The binder covers a mixed surface: strands that alternate hydrophobic and charged side chains, and loops that add acidic patches and a stretch rich in proline and basic residues. The target is a UPF0033 domain-containing protein from Sulfuracidifex. Every structure and binding effect described here is predicted, and may be wrong.

Target sequence: MRSEVNLVGLCCSVPQLIVYSKVKKMKDNDVLEVVVERGSSQEQDVVMVIKKFGIDLVYSDEGDLRRYVIELPKARPRGLP

Starting binder, an antibody Fv: VH: QVQLVESGGGLIQPGGSLRLSCAASGFDVSISHMSWVRQAPGKGLEWVSVITYRGSTNYADSVKGRFTISRDNSKNTLYLQMNSLRAEDTAVYYCARLLLALALFNYWGQGTLVTVSS VL: QSALTQPPSASGSPGQSVTISCTGTSSDFGGSNTVSWYQQHPGKAPKLMIYEVSRRPSGVPDRFSGSKSGNTASLTVSGLQAEDEADYYCSSGDSSLLIFVFGGGTKLTVL

Predicted starting complex, target first:
């Protein structure tokens, strides 16, 4: 399943919470596209989530916007096989 | 900061065996999809094998039954065991990180040369 | 799975545009937009230039573009520069069957 979330104009902790929630629910072969303003706090929040989960990704620029295309293998919670 | 470094290539006679290694840094192999891709001298790219983060594997028909992809997560290293080598297996072997849902080889190593010759 | 079909060579003069084709079957292209393009200079590893038919990763010049019509994908290099002289490969794959295929490659010469 492929989904998109647009974080443009959002601030504070909201973008990080949205991305974290979306990533945590991703299943095998899911793709999440995240749109941010280049160099913004939303982008910093996306990068932080990406690093936390070790997510593989590619991104491209659309003018002042950046589109992250991410795939997450289902993460194993600590202590579970 | 993703890096992939292949090693273990060399000269081997037909029928021999060789194990290639791919040391990964900047990410965990254990939660990644990984692949081997080869390129015969003067020829194009040929997909060889894949291992998903869950451990599912597949192989190109040309190597099925002779090659085995594996990993050692504690060493963050991908392997390709090559048995019953043939002259047509002569190639530079690349290790790659795969964005599986996009069928996309996102990061590549510099390759290691395997020469199968009498 | 056969290799995807590319012309073996292409050429253009600096500043011109060149288009490289990549033809497969409906099963090669999997019904999703999975076509990618890679550039390879001599002695170097391939580098991703285009993914999902037409998307350009950050850092790839906007003179590289991709498109697809039916079972033929195209890479267009506009404003040709000397550093564009390289081999170019298309690829596709089926993520459910875990089968991946490359095109035969196109040698691009800048005249």
């Amino acid at each position: 399943m492929r989904s998109e979330v647009n974080l443009v104009g959002l601030c504070c902790s909201v973008p990080q919470l949205i991305v974290y929630s979306k990533v945590k629910k991703m299943k095998d072969n899911d793709v999440l596209e995240v749109v941010v303003e280049r160099g913004s706090s939303q982008e910093q929040d996306v990068v932080m989530v990406i690093k936390k989960f070790g997510i593989d990704l590619v991104y491209s620029d659309e003018g002042d916007l950046r589109r992250y295309v991410i795939e997450l293998p289902k993460a194993r919670p600590r202590g579970l096989p | 900061q993703v890096q992939l470094v292949e090693s273990g290539g060399g000269l081997i006679q037909p029928g021999g065996s060789l194990r290639l290694s791919c040391a990964a840094s900047g990410f965990d192999v254990s939660i990644s999809h990984m692949s081997w891709v080869r390129q015969a001298p003067g020829k194009g790219l040929e997909w060889v094998s894949v291992i998903t983060y869950r451990g599912s594997t597949n192989y190109a028909d040309s190597v099925k039954g002779r090659f085995t992809i594996s990993r050692d997560n504690s060493k963050n290293t991908l392997y390709l065991q090559m048995n019953s080598l043939r002259a047509e297996d002569t190639a530079v072997y690349y290790c790659a990180r795969l964005l599986l849902a996009l069928a996309l080889f996102n990061y590549w190593g510099q390759g290691t040369l395997v020469t199968v010759s009498s | 799975q056969s290799a995807l079909t590319q012309p073996p060579s292409a050429s253009g003069s600096p500043g011109q545009s060149v288009t490289i084709s990549c033809t497969g079957t409906s099963s090669d292209f999997g019904g999703s937009n999975t076509v990618s393009w890679y550039q390879q200079h001599p002695g170097k590893a391939p580098k991703l230039m285009i993914y999902e038919v037409s998307r350009r990763p950050s850092g790839v010049p906007d003179r590289f573009s991709g498109s697809k019509s039916g079972n033929t994908a195209s890479l267009t290099v506009s404003g040709l520069q000397a550093e564009d002289e390289a081999d170019y490969y298309c690829s596709s794959g089926d993520s459910s069957l875990l089968i991946f295929v490359f095109g035969g490659g196109t040698k691009l010469t800048v005249l």

VH and VL are each numbered sequentially along the chain shown. At the start, CDR-H3 of VH lies over target Asp56, Leu57, Val58, Val69 and Glu71. CDR-H2 reaches target Asp28, Pro73 and Lys74, while VL meets Arg2, Glu33 and the stretch from Val58 to Asp61. Each variant below is built on the incumbent, the best design so far.

The first variant joins VH L99N and VL E52I. VH Leu99, in CDR-H3, rests against target Asp56, Leu57, Val58 and Glu71. VL Glu52, in CDR-L2, forms a salt bridge with target Arg2, with the like charge of Glu33 nearby. The modelled interaction gets far weaker, and the incumbent stays. No reliable pose emerges, so the new contacts can't be read. Asn probably gives up hydrophobic surface and Ile the charge facing Arg2, but the two effects can't be separated.

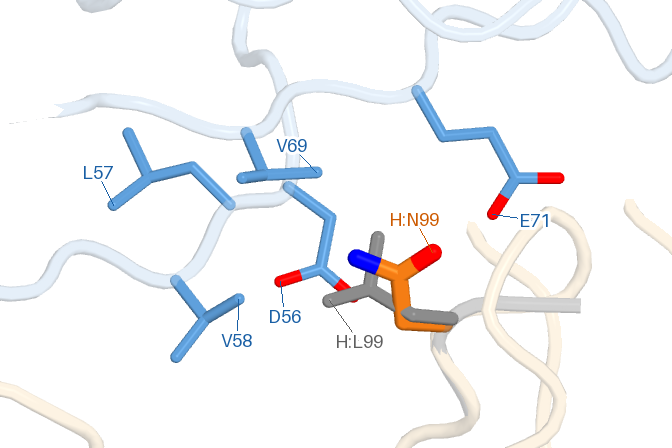
Close-up of VH L99N, laid onto the earlier design's pose, with the old side chain gray, the new one orange and target Asp56, Leu57, Val58, Val69 and Glu71 blue. Each close-up shows one of several predicted models, with close polar atoms joined by dashes; only those that persist from model to model count as bonds in the text.

Next come VH L99M and VL S58G. VH Leu99 has the contacts just described. VL Ser58, in CDR-L2, shares a backbone-to-backbone hydrogen bond with target Tyr59, lies against that residue, and hydrogen-bonds to Asp61. This time the modelled interaction gets stronger, and both mutations carry forward. Met99 keeps Asp56, Leu57 and Val58 and touches Ile70; Gly58 keeps only the backbone bond. A long, flexible hydrophobic side chain plausibly suits position 99, though the pair shares the credit.

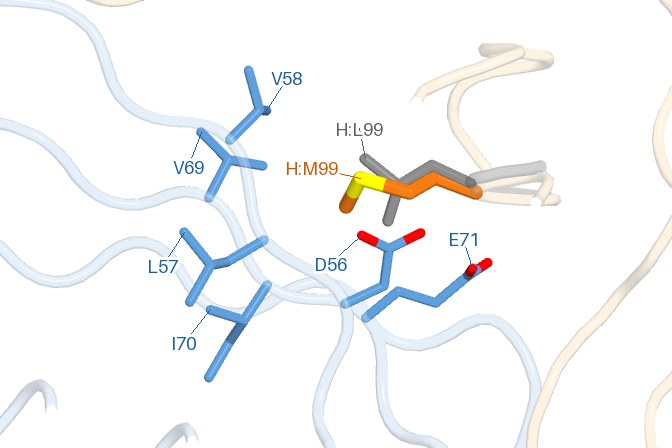
Close-up of VH L99M with target Asp56, Leu57, Val58, Val69, Ile70 and Glu71.

VH A101V and VL Y51F follow. VH Ala101, in CDR-H3, offers a backbone hydrogen bond to target Glu71. VL Tyr51, a framework residue beside CDR-L2, lies on Val58 and hydrogen-bonds to Ser60. With both in place, the modelled interaction gets stronger, and this variant becomes the incumbent. Val101 keeps its backbone bond and now also touches Asn29, Val31 and Glu71. Phe51 spreads over Val58, Tyr59, Ser60 and Val69, while VL Arg55 picks up a hydrogen bond to Ser60. Added hydrophobic contact is the likely reason.

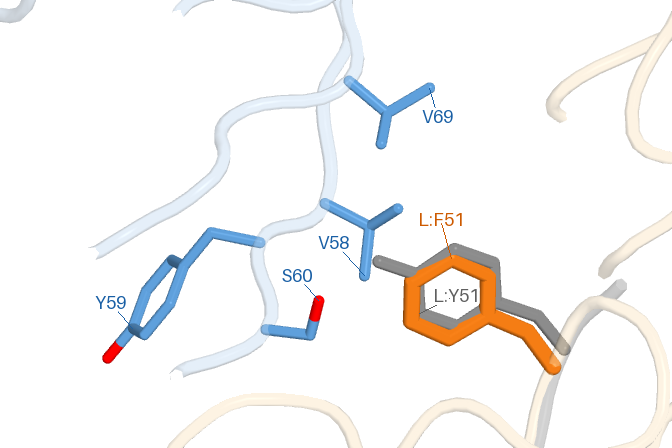
Close-up of VL Y51F with target Val58, Tyr59, Ser60 and Val69.

Two neighbours in CDR-H3 change next: VH M99Y and VH L100H. Met99 sits over target Asp56, Leu57, Val58 and Glu71, and Leu100 makes a backbone hydrogen bond to Glu71. The modelled interaction gets weaker, so neither mutation is kept. Tyr99 does gain side-chain hydrogen bonds to the backbone of Asp56, Val58 and Val69, and His100 keeps its backbone bond. VH Asn106, however, loses its bond to the backbone of Leu57. On balance, these contacts don't explain the drop.

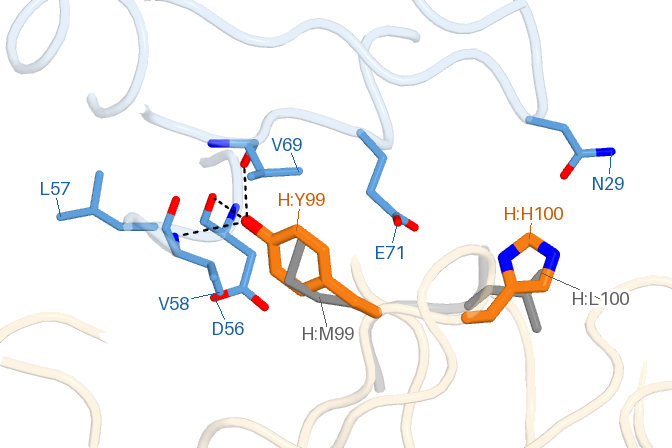
Close-up of VH M99Y and L100H with target Asn29, Asp56, Leu57, Val58, Val69 and Glu71.

VH H33L and VH R54K are paired in the next variant. His33, in CDR-H1, has only marginal contact with target Glu71 and Pro73; Arg54, in CDR-H2, forms a salt bridge with Asp28. Here the modelled interaction gets weaker, and the incumbent is unchanged. Leu33 finds no lasting contact. Lys54 leaves Asp28 and lies near Lys74, where two positive charges probably repel.

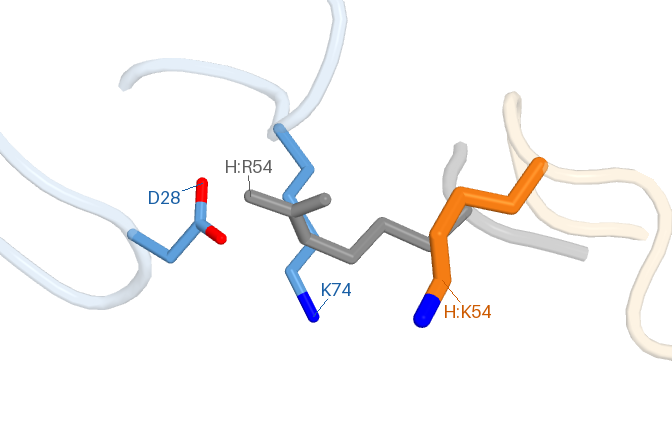
Close-up of VH R54K with target Asp28 and Lys74.

Three mutations now arrive together: VH R97A, VH M99K and VL G58W. Arg97, in CDR-H3, forms a salt bridge with target Asp56; Met99 covers Asp56, Leu57, Val58 and Glu71; VL Gly58 holds its backbone bond to Tyr59. The result is a modelled interaction that gets far weaker, and none of the three is kept. Lys99 takes over the salt bridge to Asp56 but leaves Leu57 and Val58. Trp58 lies on Tyr59, and VL Arg55 loses its bond to Ser60. A charged side chain probably pays a price among these hydrophobic neighbours, though the variant doesn't isolate it.

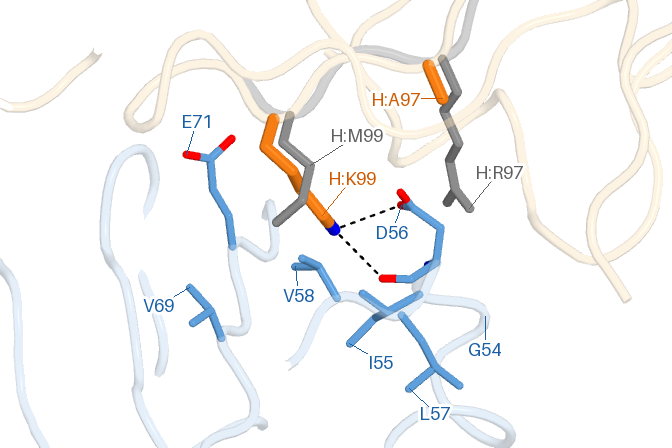
Close-up of VH M99K and R97A with target Gly54, Ile55, Asp56, Leu57, Val58, Val69 and Glu71.

R97A returns, now with VH N106K and VL R55M. VH Arg97 pairs with target Asp56. VH Asn106, in CDR-H3, hydrogen-bonds to Asp56 and to the backbone of Leu57. VL Arg55, in CDR-L2, forms a salt bridge with Glu33 and a hydrogen bond to Ser60, despite having Arg2 and Arg67 close by. The modelled interaction gets weaker, and the incumbent holds. Lys106 forms its own salt bridge with Asp56, but Ala97 has no lasting contact, and Met55 shifts onto Arg67 and Val69. The loss of two arginine salt bridges is a reasonable explanation.

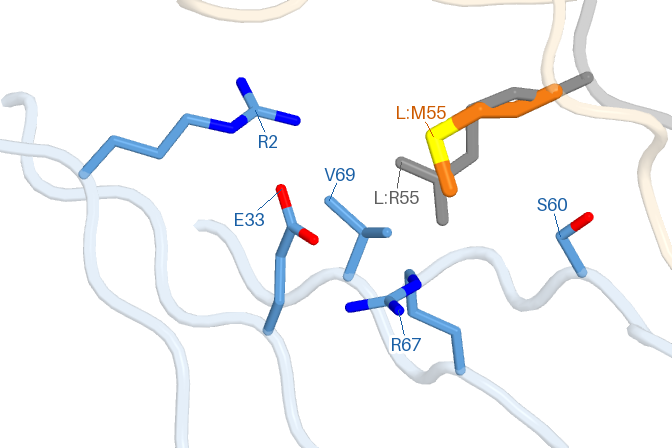
Close-up of VL R55M with target Arg2, Glu33, Ser60, Arg67 and Val69.

The next variant carries VH I31M, VH V101M and VL P57L. Ile31, in CDR-H1, touches target Ala75; Val101 lies against Asn29, Val31 and Glu71; VL Pro57, in CDR-L2, only grazes Val58 and Tyr59. The modelled interaction gets stronger, and all three mutations carry forward. Met31 reaches Lys74 as well as Ala75, Met101 keeps every contact Val had, and Leu57 settles on Val58. The gain may come from extra hydrophobic reach, with the share of each mutation unknown.

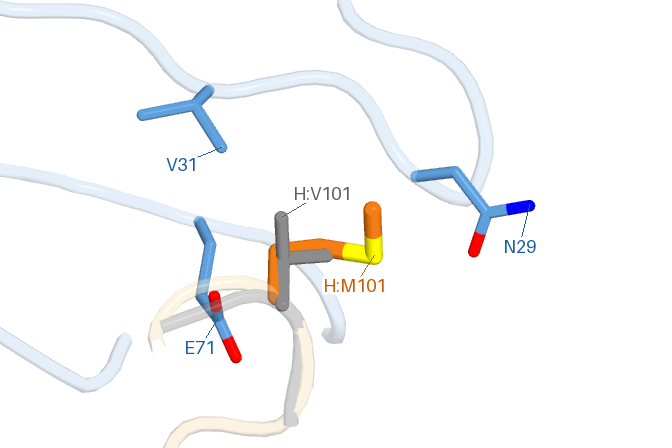
Close-up of VH V101M with target Asn29, Val31 and Glu71.

VH R97P and VH L102F are next, both in CDR-H3. Arg97 holds its salt bridge with target Asp56, and Leu102 rests on Val69. The modelled interaction gets far weaker, and the incumbent remains. Phe102 actually gains Arg2 and Val31, but Pro97 can't replace the charge facing Asp56, a likely cause of the loss. Met99 also drifts from Asp56 to Val69.

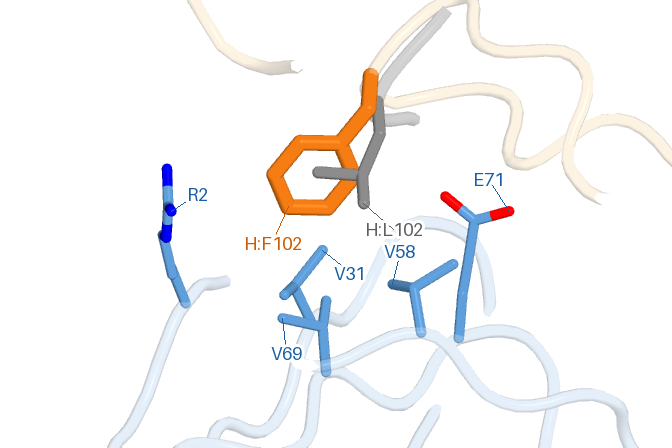
Close-up of VH L102F with target Arg2, Val31, Val58, Val69 and Glu71.

Now VH H33Y pairs with VH Y53N. His33 lies on target Pro73. Tyr53, in CDR-H2, hydrogen-bonds to Asp28 and lies on both Asp28 and Pro73. In this pairing the modelled interaction gets stronger, and both mutations join the incumbent. Tyr33 stays on Pro73. Asn53 keeps the Asp28 bond and the Pro73 contact, and its side chain adds a hydrogen bond to the backbone of Lys74. A compact polar side chain seems to suit this spot.

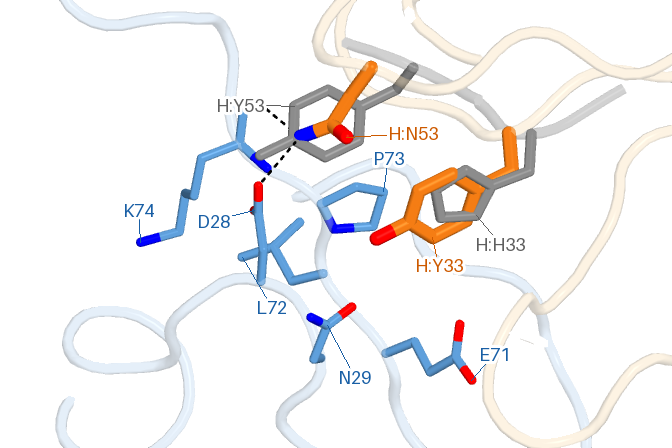
Close-up of VH Y53N and H33Y with target Asp28, Asn29, Glu71, Leu72, Pro73 and Lys74.

VH M31V, VL R56W and VL L57V are combined next. Met31 touches target Ala75; VL Arg56, in CDR-L2, skims Tyr59, Ser60 and Asp61; VL Leu57 rests on Val58. The modelled interaction gets weaker, and all three are dropped. Val31 touches Lys74 and Ala75, and Trp56 stays as peripheral as Arg was. Val57 slips off Val58, perhaps because it is shorter than Leu.

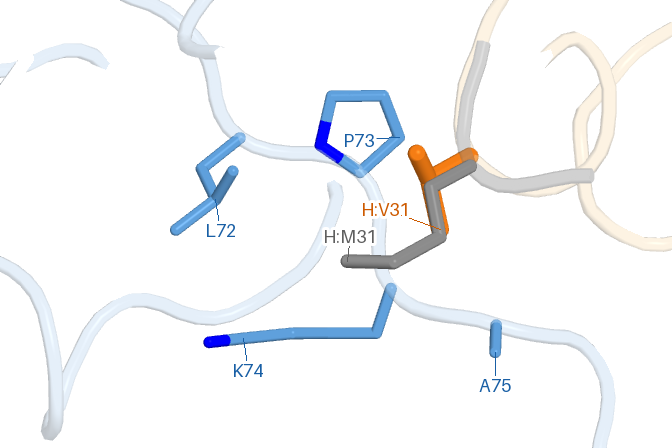
Close-up of VH M31V with target Leu72, Pro73, Lys74 and Ala75.

The pair to weigh now is VH S30T and VL F51R. Ser30, in CDR-H1, sits at the edge near target Lys74 and Ala75, while Phe51 covers Val58, Tyr59, Ser60 and Val69. The modelled interaction gets weaker, and the incumbent stands. Arg51 hydrogen-bonds to Ser60 but leaves Val58 and Tyr59 and comes near Arg2, so charge repulsion is a likely cost. VL Arg55 also trades its salt bridge with Glu33 for one with Glu62.

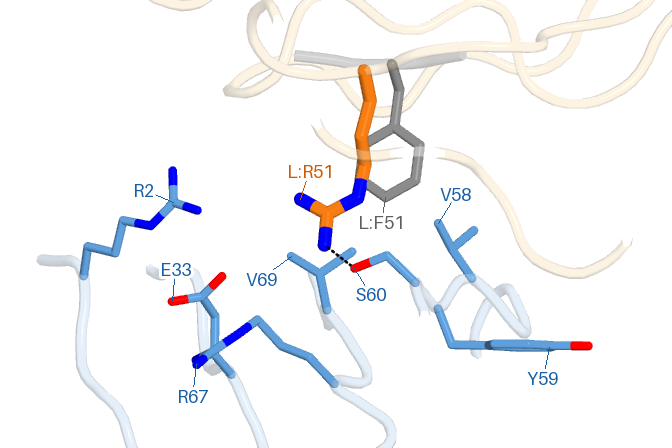
Close-up of VL F51R with target Arg2, Glu33, Val58, Tyr59, Ser60, Arg67 and Val69.

VH L100A, VH L102V and VL L57D go in together. Leu100 makes a backbone hydrogen bond to target Glu71; Leu102 does the same and lies on Val31 and Val69; VL Leu57 rests on Val58. The modelled interaction gets far weaker, and nothing is carried over. Without a trustworthy pose, no new contacts can be described. All three mutations remove hydrophobic bulk, which may be the reason.

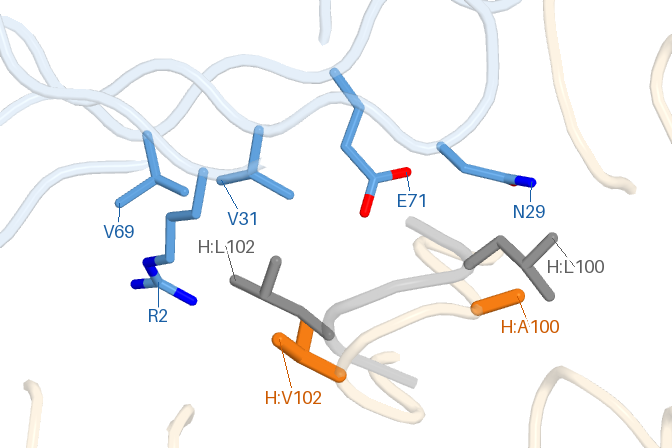
Close-up of VH L102V and L100A, laid onto the earlier design's pose, with target Arg2, Asn29, Val31, Val69 and Glu71.

Another variant brings VH M31F and VL G58I. Met31 touches target Ala75, and Gly58 holds the backbone bond to Tyr59. The modelled interaction gets weaker, leaving the incumbent as it was. Phe31 swings to Lys74 and Arg76. Ile58 lies on Tyr59 but loses the backbone bond, perhaps because its side chain adds bulk where Gly has none.

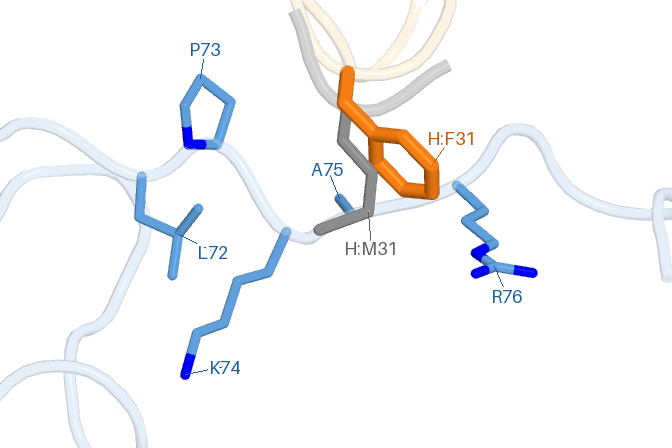
Close-up of VH M31F with target Leu72, Pro73, Lys74, Ala75 and Arg76.

VH Y33L is tried with VL L57R. Tyr33 lies on target Pro73, and Leu57 on Val58. The modelled interaction gets weaker, and both mutations are set aside. Arg57 still touches Val58, but Leu33 makes no lasting contact and Met31 lets go of Ala75. Losing the aromatic ring beside Pro73 is a plausible cause.

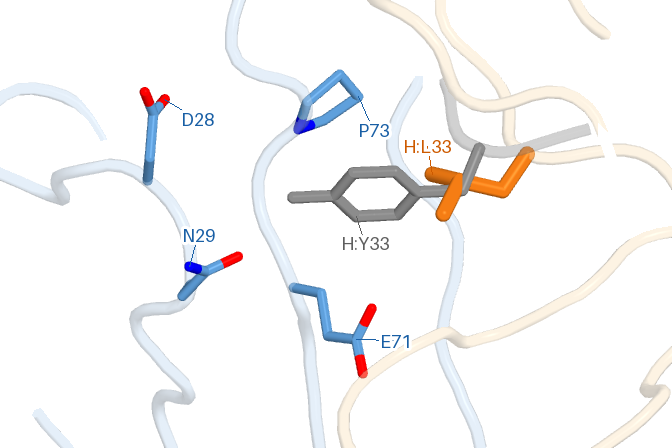
Close-up of VH Y33L with target Asp28, Asn29, Glu71 and Pro73.

VH F27Y, VL R56L and VL G58I make up the next variant. Phe27, in CDR-H1, has no lasting target contact; VL Arg56 only skims Tyr59, Ser60 and Asp61; Gly58 holds its backbone bond to Tyr59. The modelled interaction gets weaker, and the incumbent is kept. Ile58 retains that bond here and adds contact with Tyr59, while VH Leu102 loses Val31. The contacts give no clear reason.

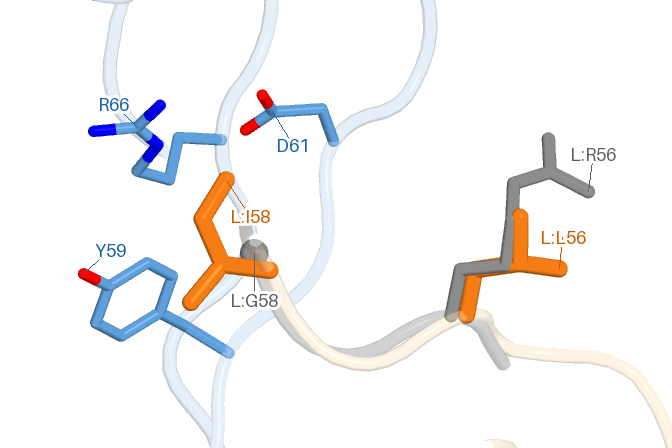
Close-up of VL G58I and R56L with target Tyr59, Asp61 and Arg66.

VH Y33R and VH N53F revisit the CDR-H1 and CDR-H2 pair. Tyr33 lies on target Pro73; Asn53 bonds to Asp28 and the backbone of Lys74 and touches Pro73. The modelled interaction gets weaker, and neither mutation is adopted. Arg33 gains a salt bridge with Glu71 and hydrogen bonds to Asn29 and the backbone of Asp28. Phe53 touches Asp28 and Lys74 but can't replace Asn's side-chain hydrogen bonds, a probable cost.

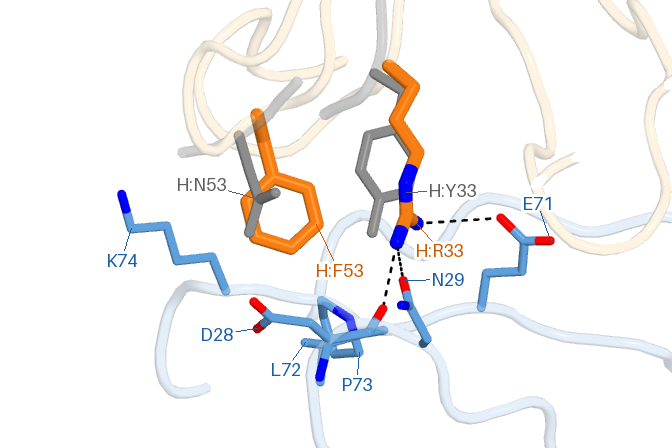
Close-up of VH N53F and Y33R with target Asp28, Asn29, Glu71, Leu72, Pro73 and Lys74.

The overall best is therefore the incumbent that carries VH I31M, H33Y, Y53N, L99M and A101M with VL Y51F, P57L and S58G. Its modelled interaction is far stronger than that of the starting design.

Final binder: VH: QVQLVESGGGLIQPGGSLRLSCAASGFDVSMSYMSWVRQAPGKGLEWVSVITNRGSTNYADSVKGRFTISRDNSKNTLYLQMNSLRAEDTAVYYCARLMLMLALFNYWGQGTLVTVSS VL: QSALTQPPSASGSPGQSVTISCTGTSSDFGGSNTVSWYQQHPGKAPKLMIFEVSRRLGGVPDRFSGSKSGNTASLTVSGLQAEDEADYYCSSGDSSLLIFVFGGGTKLTVL

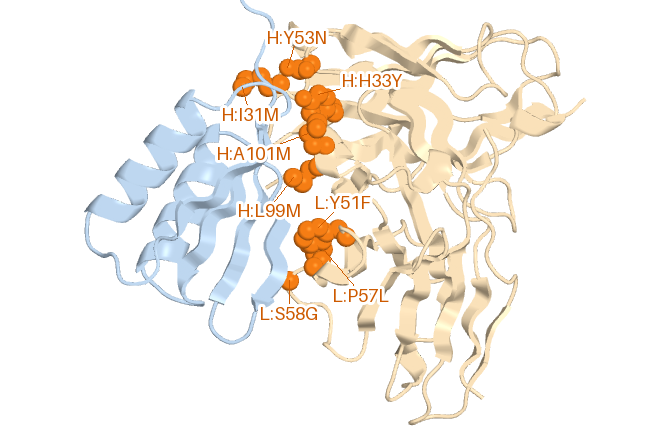
The whole final complex, with the target pale blue, the binder pale orange and the side chains that differ from the start shown as orange spheres.

For this target, the predictions favor a hydrophobic CDR-H3 flanked by well-placed charges. At VH 99, Met does best over Asp56, Val58, Val69 and Glu71; the variants with Asn, Lys or Tyr there all weaken. VH 101 goes from Ala to Val to Met in variants that gain, which favors hydrophobic size beside Asn29 and Val31. Leu is worth keeping at VH 100 and 102, since every variant that changes either one loses.

The charges need partners. Arg at VH 97 faces Asp56, and every variant with Ala or Pro there weakens. Arg at VH 54 pairs with Asp28, where Lys does not. On VL, Arg55 answers Glu33 and Glu52 answers Arg2; the single variant that replaces each one loses.

At the proline-containing loop, the predictions favor Tyr at VH 33, with Leu and Arg faring worse, and Asn at VH 53 over Tyr or Phe. Met at VH 31 is preferred to Val or Phe. On VL, they favor Phe at 51, Leu at 57 and Gly at 58, where variants with Trp or Ile weaken.

What to avoid is positive charge near Arg2 or Lys74, polar or charged replacements in the hydrophobic center, and bulk at VL 58. Nearly all of this rests on mutations tested in company, so each single-position lesson remains tentative.